The target was a DUF4936 family protein from Burkholderiales: MDCYIYYKTAAVHEAQVIAAVALLQNKLFTTLGLKMRLQRRPEITDDCLTWMEVYRDIPADFHGQLAPLLHANPLQALLQGERHAEYFEDAQLCV

The starting design was a 65-residue minibinder: EKQILFIILLFFEAGWVEVDPNGAGQSAAERAAIARRYEAAKARLEGMSEEEMARLLAQKIRRIR

Folding the sequences together gives this model.
Amino acid sequence: MDCYIYYKTAAVHEAQVIAAVALLQNKLFTTLGLKMRLQRRPEITDDCLTWMEVYRDIPADFHGQLAPLLHANPLQALLQGERHAEYFEDAQLCV
Amino acid sequence: EKQILFIILLFFEAGWVEVDPNGAGQSAAERAAIARRYEAAKARLEGMSEEEMARLLAQKIRRIR
């Protein structure tokens, strides 16, 4: 099971988002052994950037384990709207 | 639902810009290639109905072995 989480932030906050997500990436890896990759949508829409967090092979209690790390993270203050989570079986991507 | 399908397919069809906090940087050629794929995928998806996008996404999902 993989999880794809996307959300918007103000484009002016790009560097702050990268720094905040780097802290979250490190916490996820050091406390849970969970890797996250961050990608950015290659356009600005309504003065916002859209981000995608990619999680592969998530644990059964993924939501419960992520939630406290996220709530403690500076990213929360930067969000424009909701974090949207989508879950898929092993997706076959065109490479 | 259509917005969710659109954003997810746009990501799967084109890929987005990889962010590396350690500054590994993408080349200008890589960014240009991503931008071309992104605009092509965006234009194609903008012409699709919700049903067409749902069918396309189903083709990309593979069951776990």

The site lay across the target's strands, including Tyr4, Tyr6, Gln39, Met52 and Phe88, and extended to the loop around Pro42. The binder set its first helix against the strands, ran the following loop alongside target Leu38 to Arg40, and reached target Glu43 and Phe88 with its second and third helices, respectively. All structures and outcomes here were computed predictions, not laboratory measurements.

The complex with the binder's valine 17 changed to tryptophan was predicted to be far looser than with the start, the initial working design. Val17 had made a backbone hydrogen bond with target Arg40 and rested against target Pro42. The variant could not be placed reliably, so its contacts offered no explanation.

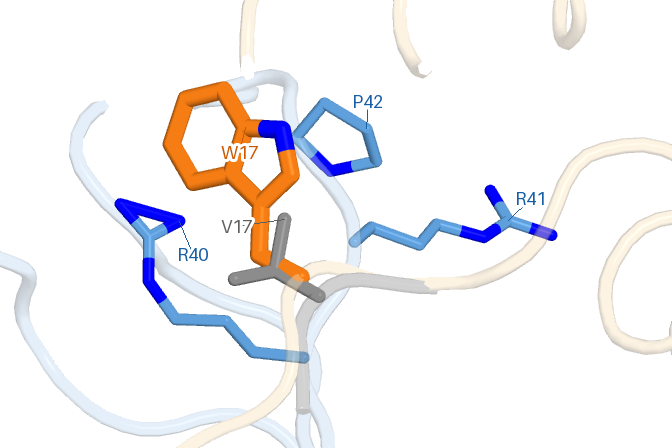
Binder valine 17 to tryptophan, with the old side chain in gray, the new one in orange, and target Arg40, Arg41 and Pro42 in blue. Each close-up shows one of several predicted models, with close polar atoms joined by dashes; the discussion ignores those that don't recur across predictions.

When tryptophan 16 was changed to tyrosine, predicted binding fell sharply. In the binder's loop, Trp16 had nestled among target Gln39 to Pro42 and Thr50 to Met52. No dependable pose emerged for the variant, but the smaller ring plausibly could not fill the same space.

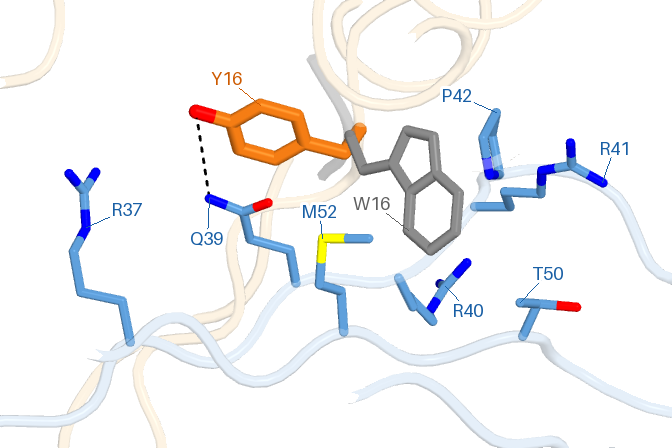
Binder tryptophan 16 to tyrosine, among target Gln39, Arg41, Pro42, Thr50 and Met52.

With phenylalanine 6 changed to aspartate, isoleucine 7 to glutamine and isoleucine 64 to histidine, modelled binding came out far weaker than for the working design. In the first helix, Phe6 had grazed target Arg41 and Ile7 had leaned on target Tyr6, while Ile64 in the tail met target Glu89. Each change made a hydrophobic position more polar, but the resulting pose was uncertain and none could be blamed alone.

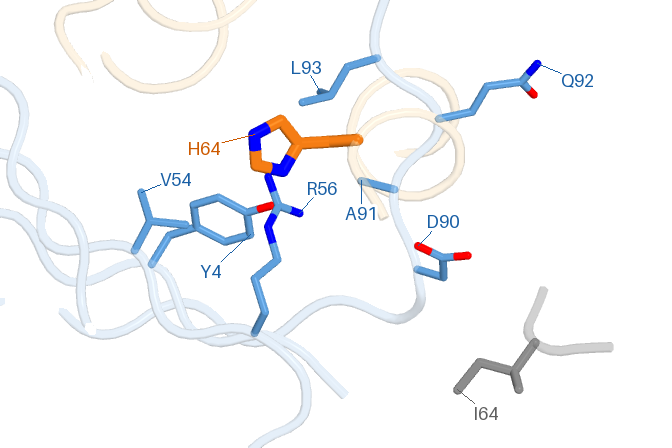
Binder isoleucine 64 to histidine, overlaid on the earlier pose near target Tyr4, Asp90 and Leu93.

With changes of phenylalanine 11 to serine, glutamate 18 to histidine and arginine 62 to threonine in place, the binder was predicted to fall far short of the working design. Phe11 had covered target Tyr4, Gln39, Met52 and Val54, Glu18 had formed a salt bridge with target Arg37, and Arg62 had only brushed target Glu89 and Asp90. Losing the aromatic ring or the charge pair could have mattered, though the variant had no reliable placement to examine.

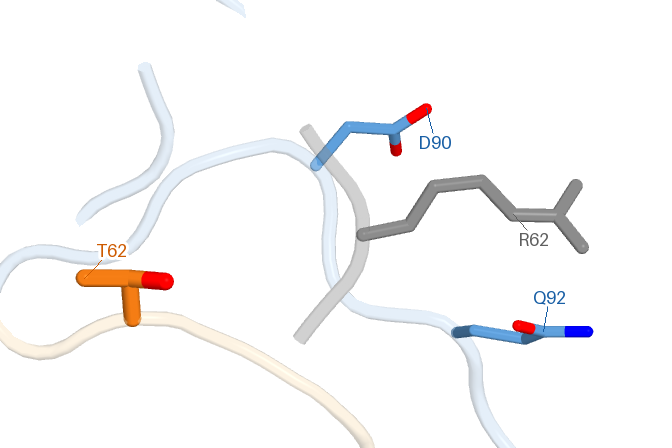
Binder arginine 62 to threonine, overlaid on the earlier pose beside target Asp90 and Gln92.

The isoleucine 4 to tyrosine variant was predicted to bind worse and was dropped. Ile4, early in the first helix, had made only glancing contact with target Tyr6 and Glu86. That did little to explain the loss, and the variant's position remained unresolved.

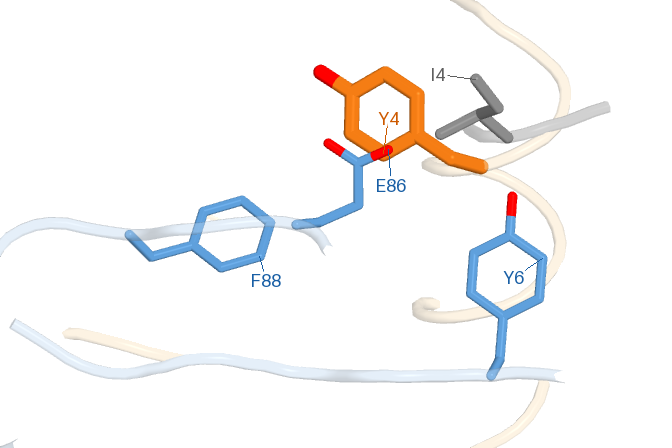
Binder isoleucine 4 to tyrosine, near target Tyr6, Glu86 and Phe88.

Changing isoleucine 61 to tyrosine made predicted binding stronger, and this became the working design. Both side chains reached from the third helix onto target Phe88, where an aromatic ring may have offered a better packing surface. Binder Ile64 also gained contact with target Tyr87 and Phe88, suggesting that the tail had settled closer to that strand.

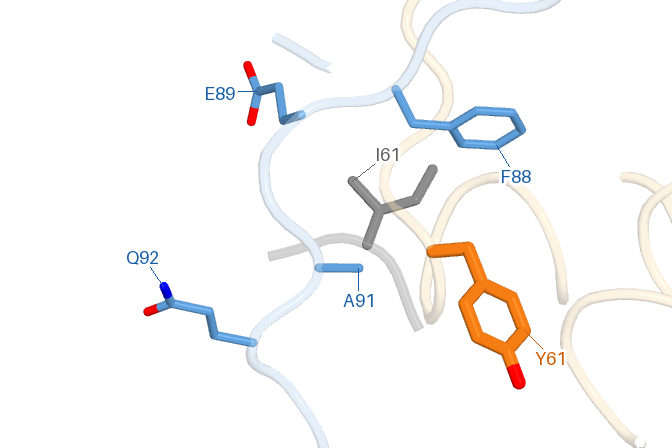
Binder isoleucine 61 to tyrosine, beside target Phe88, Glu89, Ala91 and Gln92.

The complex bearing changes of isoleucine 8 to leucine, leucine 10 to aspartate and valine 19 to serine was expected to be looser than with the working design. In the first helix, Leu8 kept target Glu86 and Phe88 but lost target Tyr6 and Met52. In the loop, Ser19 kept its backbone bond to target Leu38 but no longer touched target Gln39. Binder Glu18 also lost a hydrogen bond to that glutamine. These losses apparently outweighed gains that included a salt bridge from Asp10 to target Arg41.

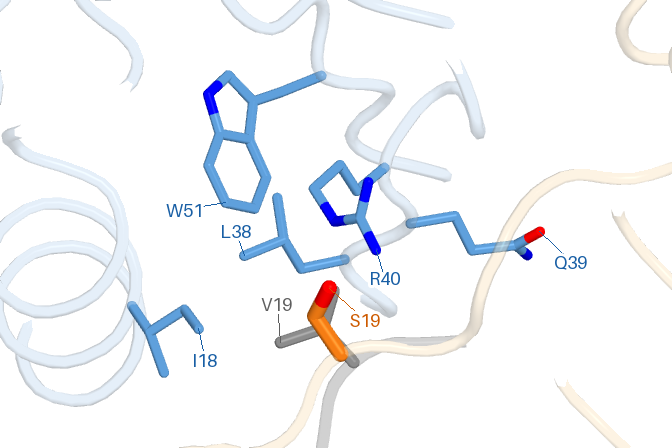
Binder valine 19 to serine, beside target Ile18, Leu38 and Gln39.

On changing leucine 57 to glycine, lysine 60 to threonine and arginine 62 to histidine, computed binding dropped steeply. In the working design, Leu57 lay against target Phe88, Lys60 had no consistent partner, and Arg62 held target Glu89 through a backbone bond and a salt bridge. Glycine may have removed packing and destabilized the third helix, but the changes were not separated and no trustworthy pose resulted.

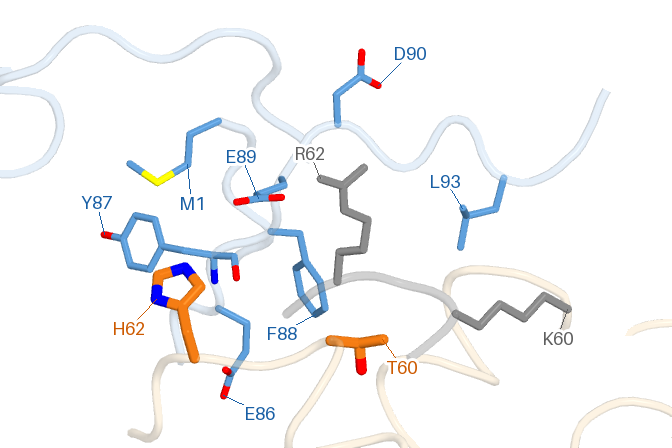
Binder arginine 62 to histidine and lysine 60 to threonine, overlaid on the earlier pose near target Phe88, Glu89 and Asp90.

With valine 17 changed to tryptophan, now alongside binder Tyr61, predicted binding came out stronger, and the change was carried forward. Trp17 kept the backbone bond to target Arg40 and added packing against that residue and target Pro42, both suitable surfaces for a flat ring. An unfavorable approach between binder Glu39 and target Glu43 also disappeared. The same change had fared far worse in the start, so its benefit appeared to depend on Tyr61, for reasons the contacts did not reveal.

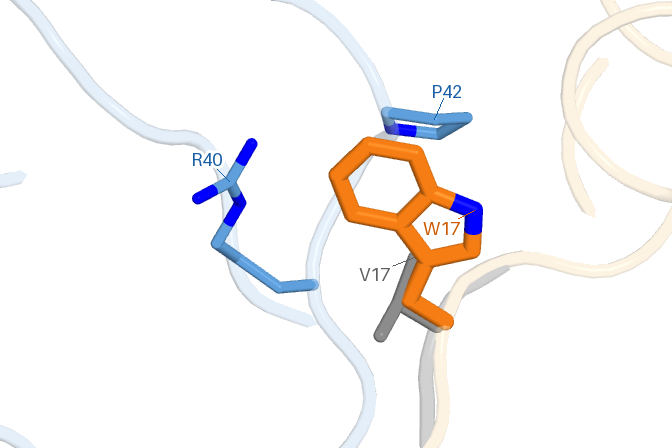
Binder valine 17 to tryptophan, beside target Arg40 and Pro42.

With changes of isoleucine 7 to glutamate, tyrosine 61 to phenylalanine and arginine 62 to asparagine in place, the binder underperformed the working design in the prediction. Glu7 still met target Tyr6 and added a salt bridge to target Arg41, while Phe61 stayed on target Phe88. Asn62 kept the backbone bond to target Glu89 but gave up the salt bridge and packing there, and binder Trp16 lost its hydrogen bond to target Gln39. Those losses may have contributed, though no change was isolated.

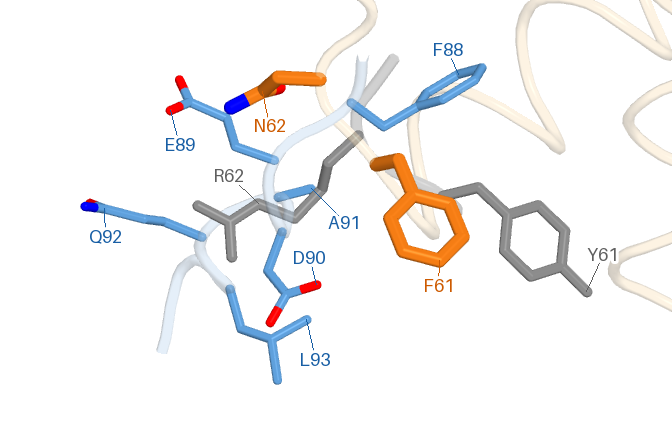
Binder arginine 62 to asparagine and tyrosine 61 to phenylalanine, near target Phe88, Glu89 and Ala91.

The tryptophan 17 to tyrosine variant showed no clear gain or loss in predicted binding, so Trp17 stayed. Tyrosine preserved the backbone bond to target Arg40 and the packing on target Arg40 and Pro42, suggesting that either ring sufficed. Binder Arg31 came near the like-charged target Arg40 without evident net cost.

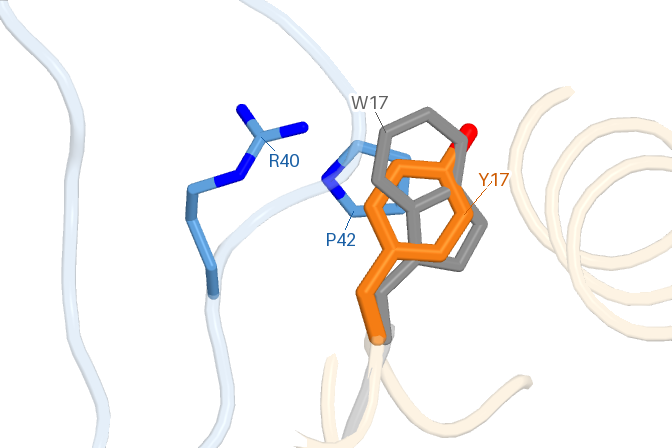
Binder tryptophan 17 to tyrosine, beside target Arg40 and Pro42.

Changing leucine 10 to tryptophan made modelled binding much weaker. Leu10 had only skimmed target Arg41, whereas Trp10 pressed onto target Gln39 and Met52. Binder Phe11 lost those same partners, and binder Ile8 lost target Glu86. The large ring seemed to compete with its neighbor for an already occupied surface.

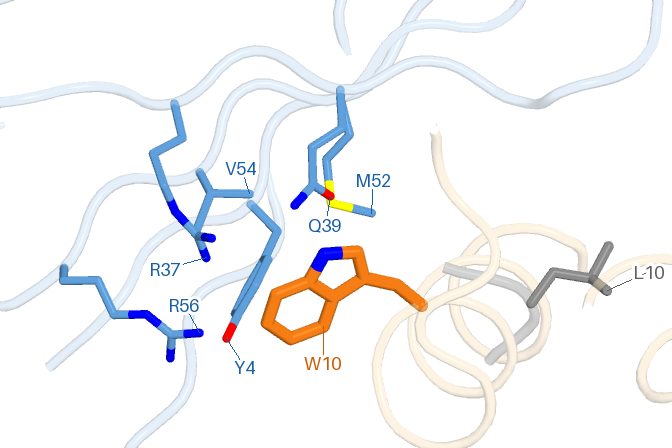
Binder leucine 10 to tryptophan near target Tyr4, Gln39 and Met52, with the old binder overlaid on the new pose.

The complex with isoleucine 4 changed to tryptophan was predicted to be about as tight as with the working design, which was retained. Like isoleucine, tryptophan scarcely reached target Tyr6 and Glu86. Its tolerance argued against bulk alone as the reason for the earlier tyrosine result, although the surrounding binder now differed.

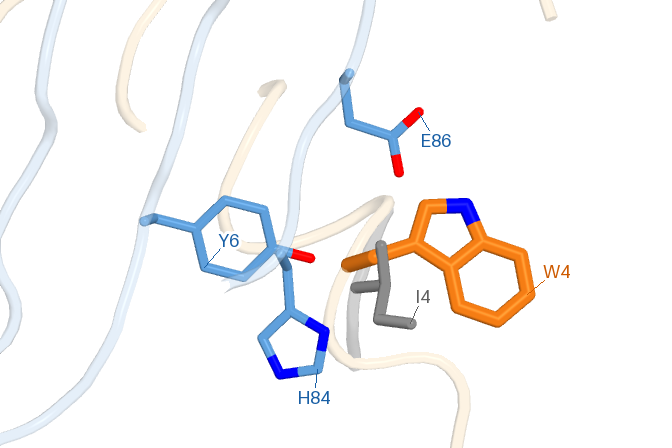
Binder isoleucine 4 to tryptophan, near target Tyr6, His84 and Glu86.

When leucine 57 was changed to tyrosine, expected binding went down by a wide margin. Leu57 had sat against target Phe88, and the variant could not be positioned with confidence. This spot on the third helix may have needed a compact hydrophobic side chain, even though tyrosine suited nearby position 61.

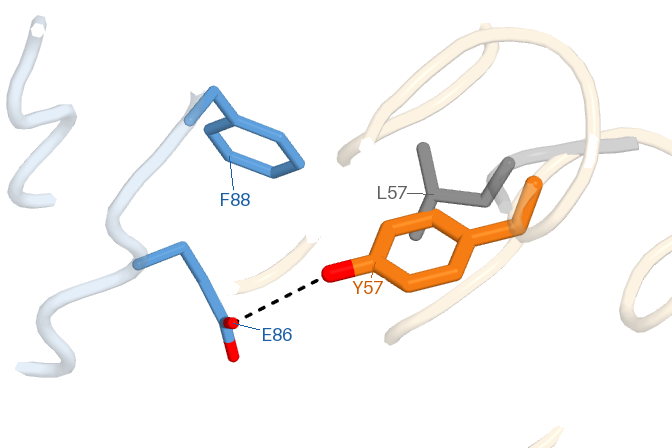
Binder leucine 57 to tyrosine, beside target Glu86 and Phe88.

With lysine 42 changed to leucine, leucine 57 to glutamate and arginine 63 to glutamate, computed binding came out far weaker. Binder Lys42 and Arg63 had formed salt bridges with target Glu43 and Glu86, respectively, and Leu57 and Arg63 had both touched target Phe88. The new pose was unreliable, but removing those charge pairs and putting acids near target Glu86 and Phe88 were plausible joint causes.

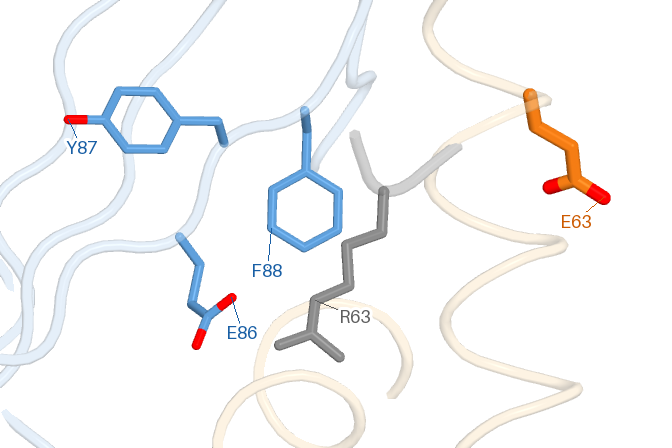
Binder arginine 63 to glutamate, overlaid on the earlier pose beside target Glu86, Tyr87 and Phe88.

With changes of phenylalanine 12 to methionine, tryptophan 17 to tyrosine and arginine 63 to methionine in place, the binder was predicted to outperform the working design and replaced it. Met12 retained target Tyr4 and Phe88 but lost target Leu93, while Tyr17 reproduced tryptophan's contacts. Met63 exchanged the salt bridge with target Glu86 for packing and stayed on target Phe88. Since Tyr17 alone had been about neutral, the flexible methionines may have fitted better around that ring, though neither was tested separately.

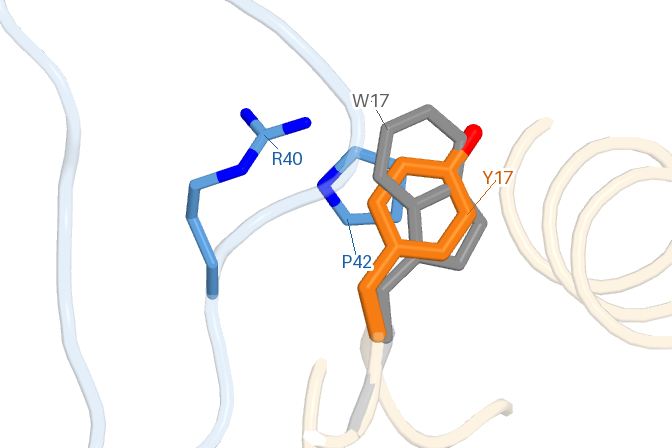
Binder tryptophan 17 to tyrosine, with target Arg40 and Pro42.

That design was the best overall and was predicted to bind far better than the start. It carried phenylalanine 12 to methionine, valine 17 to tyrosine, isoleucine 61 to tyrosine and arginine 63 to methionine: EKQILFIILLFMEAGWYEVDPNGAGQSAAERAAIARRYEAAKARLEGMSEEEMARLLAQKYRMIR

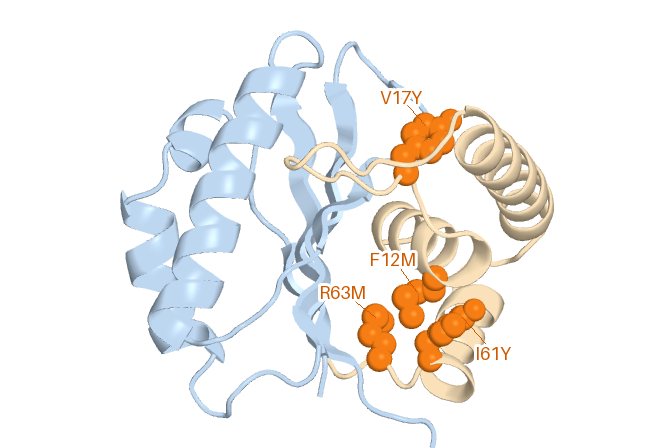
The whole final complex, with the target in pale blue, the binder in pale orange and side chains that differ from the start as orange spheres.

For this target, the predictions favored hydrophobic cover over the strands. Binder Ile7 and Ile8 lay on target Tyr6, and the large aromatic rings of binder Phe11 and Trp16 met target Gln39 and Met52. Target Phe88 was surrounded by binder Ile8, Met12, Leu57, Tyr61, Met63 and Ile64. The binder's loop paired its backbone with target Leu38 and Arg40, with valine at 19 and, once Tyr61 was present, preferably tryptophan or tyrosine at 17. At the edges, the best design kept binder Tyr38 against the target's Pro42 loop, an acid at 18 facing target Arg37, and basic residues at 42 and 62 facing target Glu43 and Glu89.

Single changes argued against tyrosine at binder positions 16 and 57 and tryptophan at 10, and showed no predicted benefit from a ring at 4. Combined changes warned, less specifically, against making hydrophobic contact positions polar or giving up the charge pairs at 18, 42 and 62. Overall, the predictions favored added packing on target Arg40, Pro42 and Phe88 that left binder Phe11, Trp16 and Leu57 undisturbed.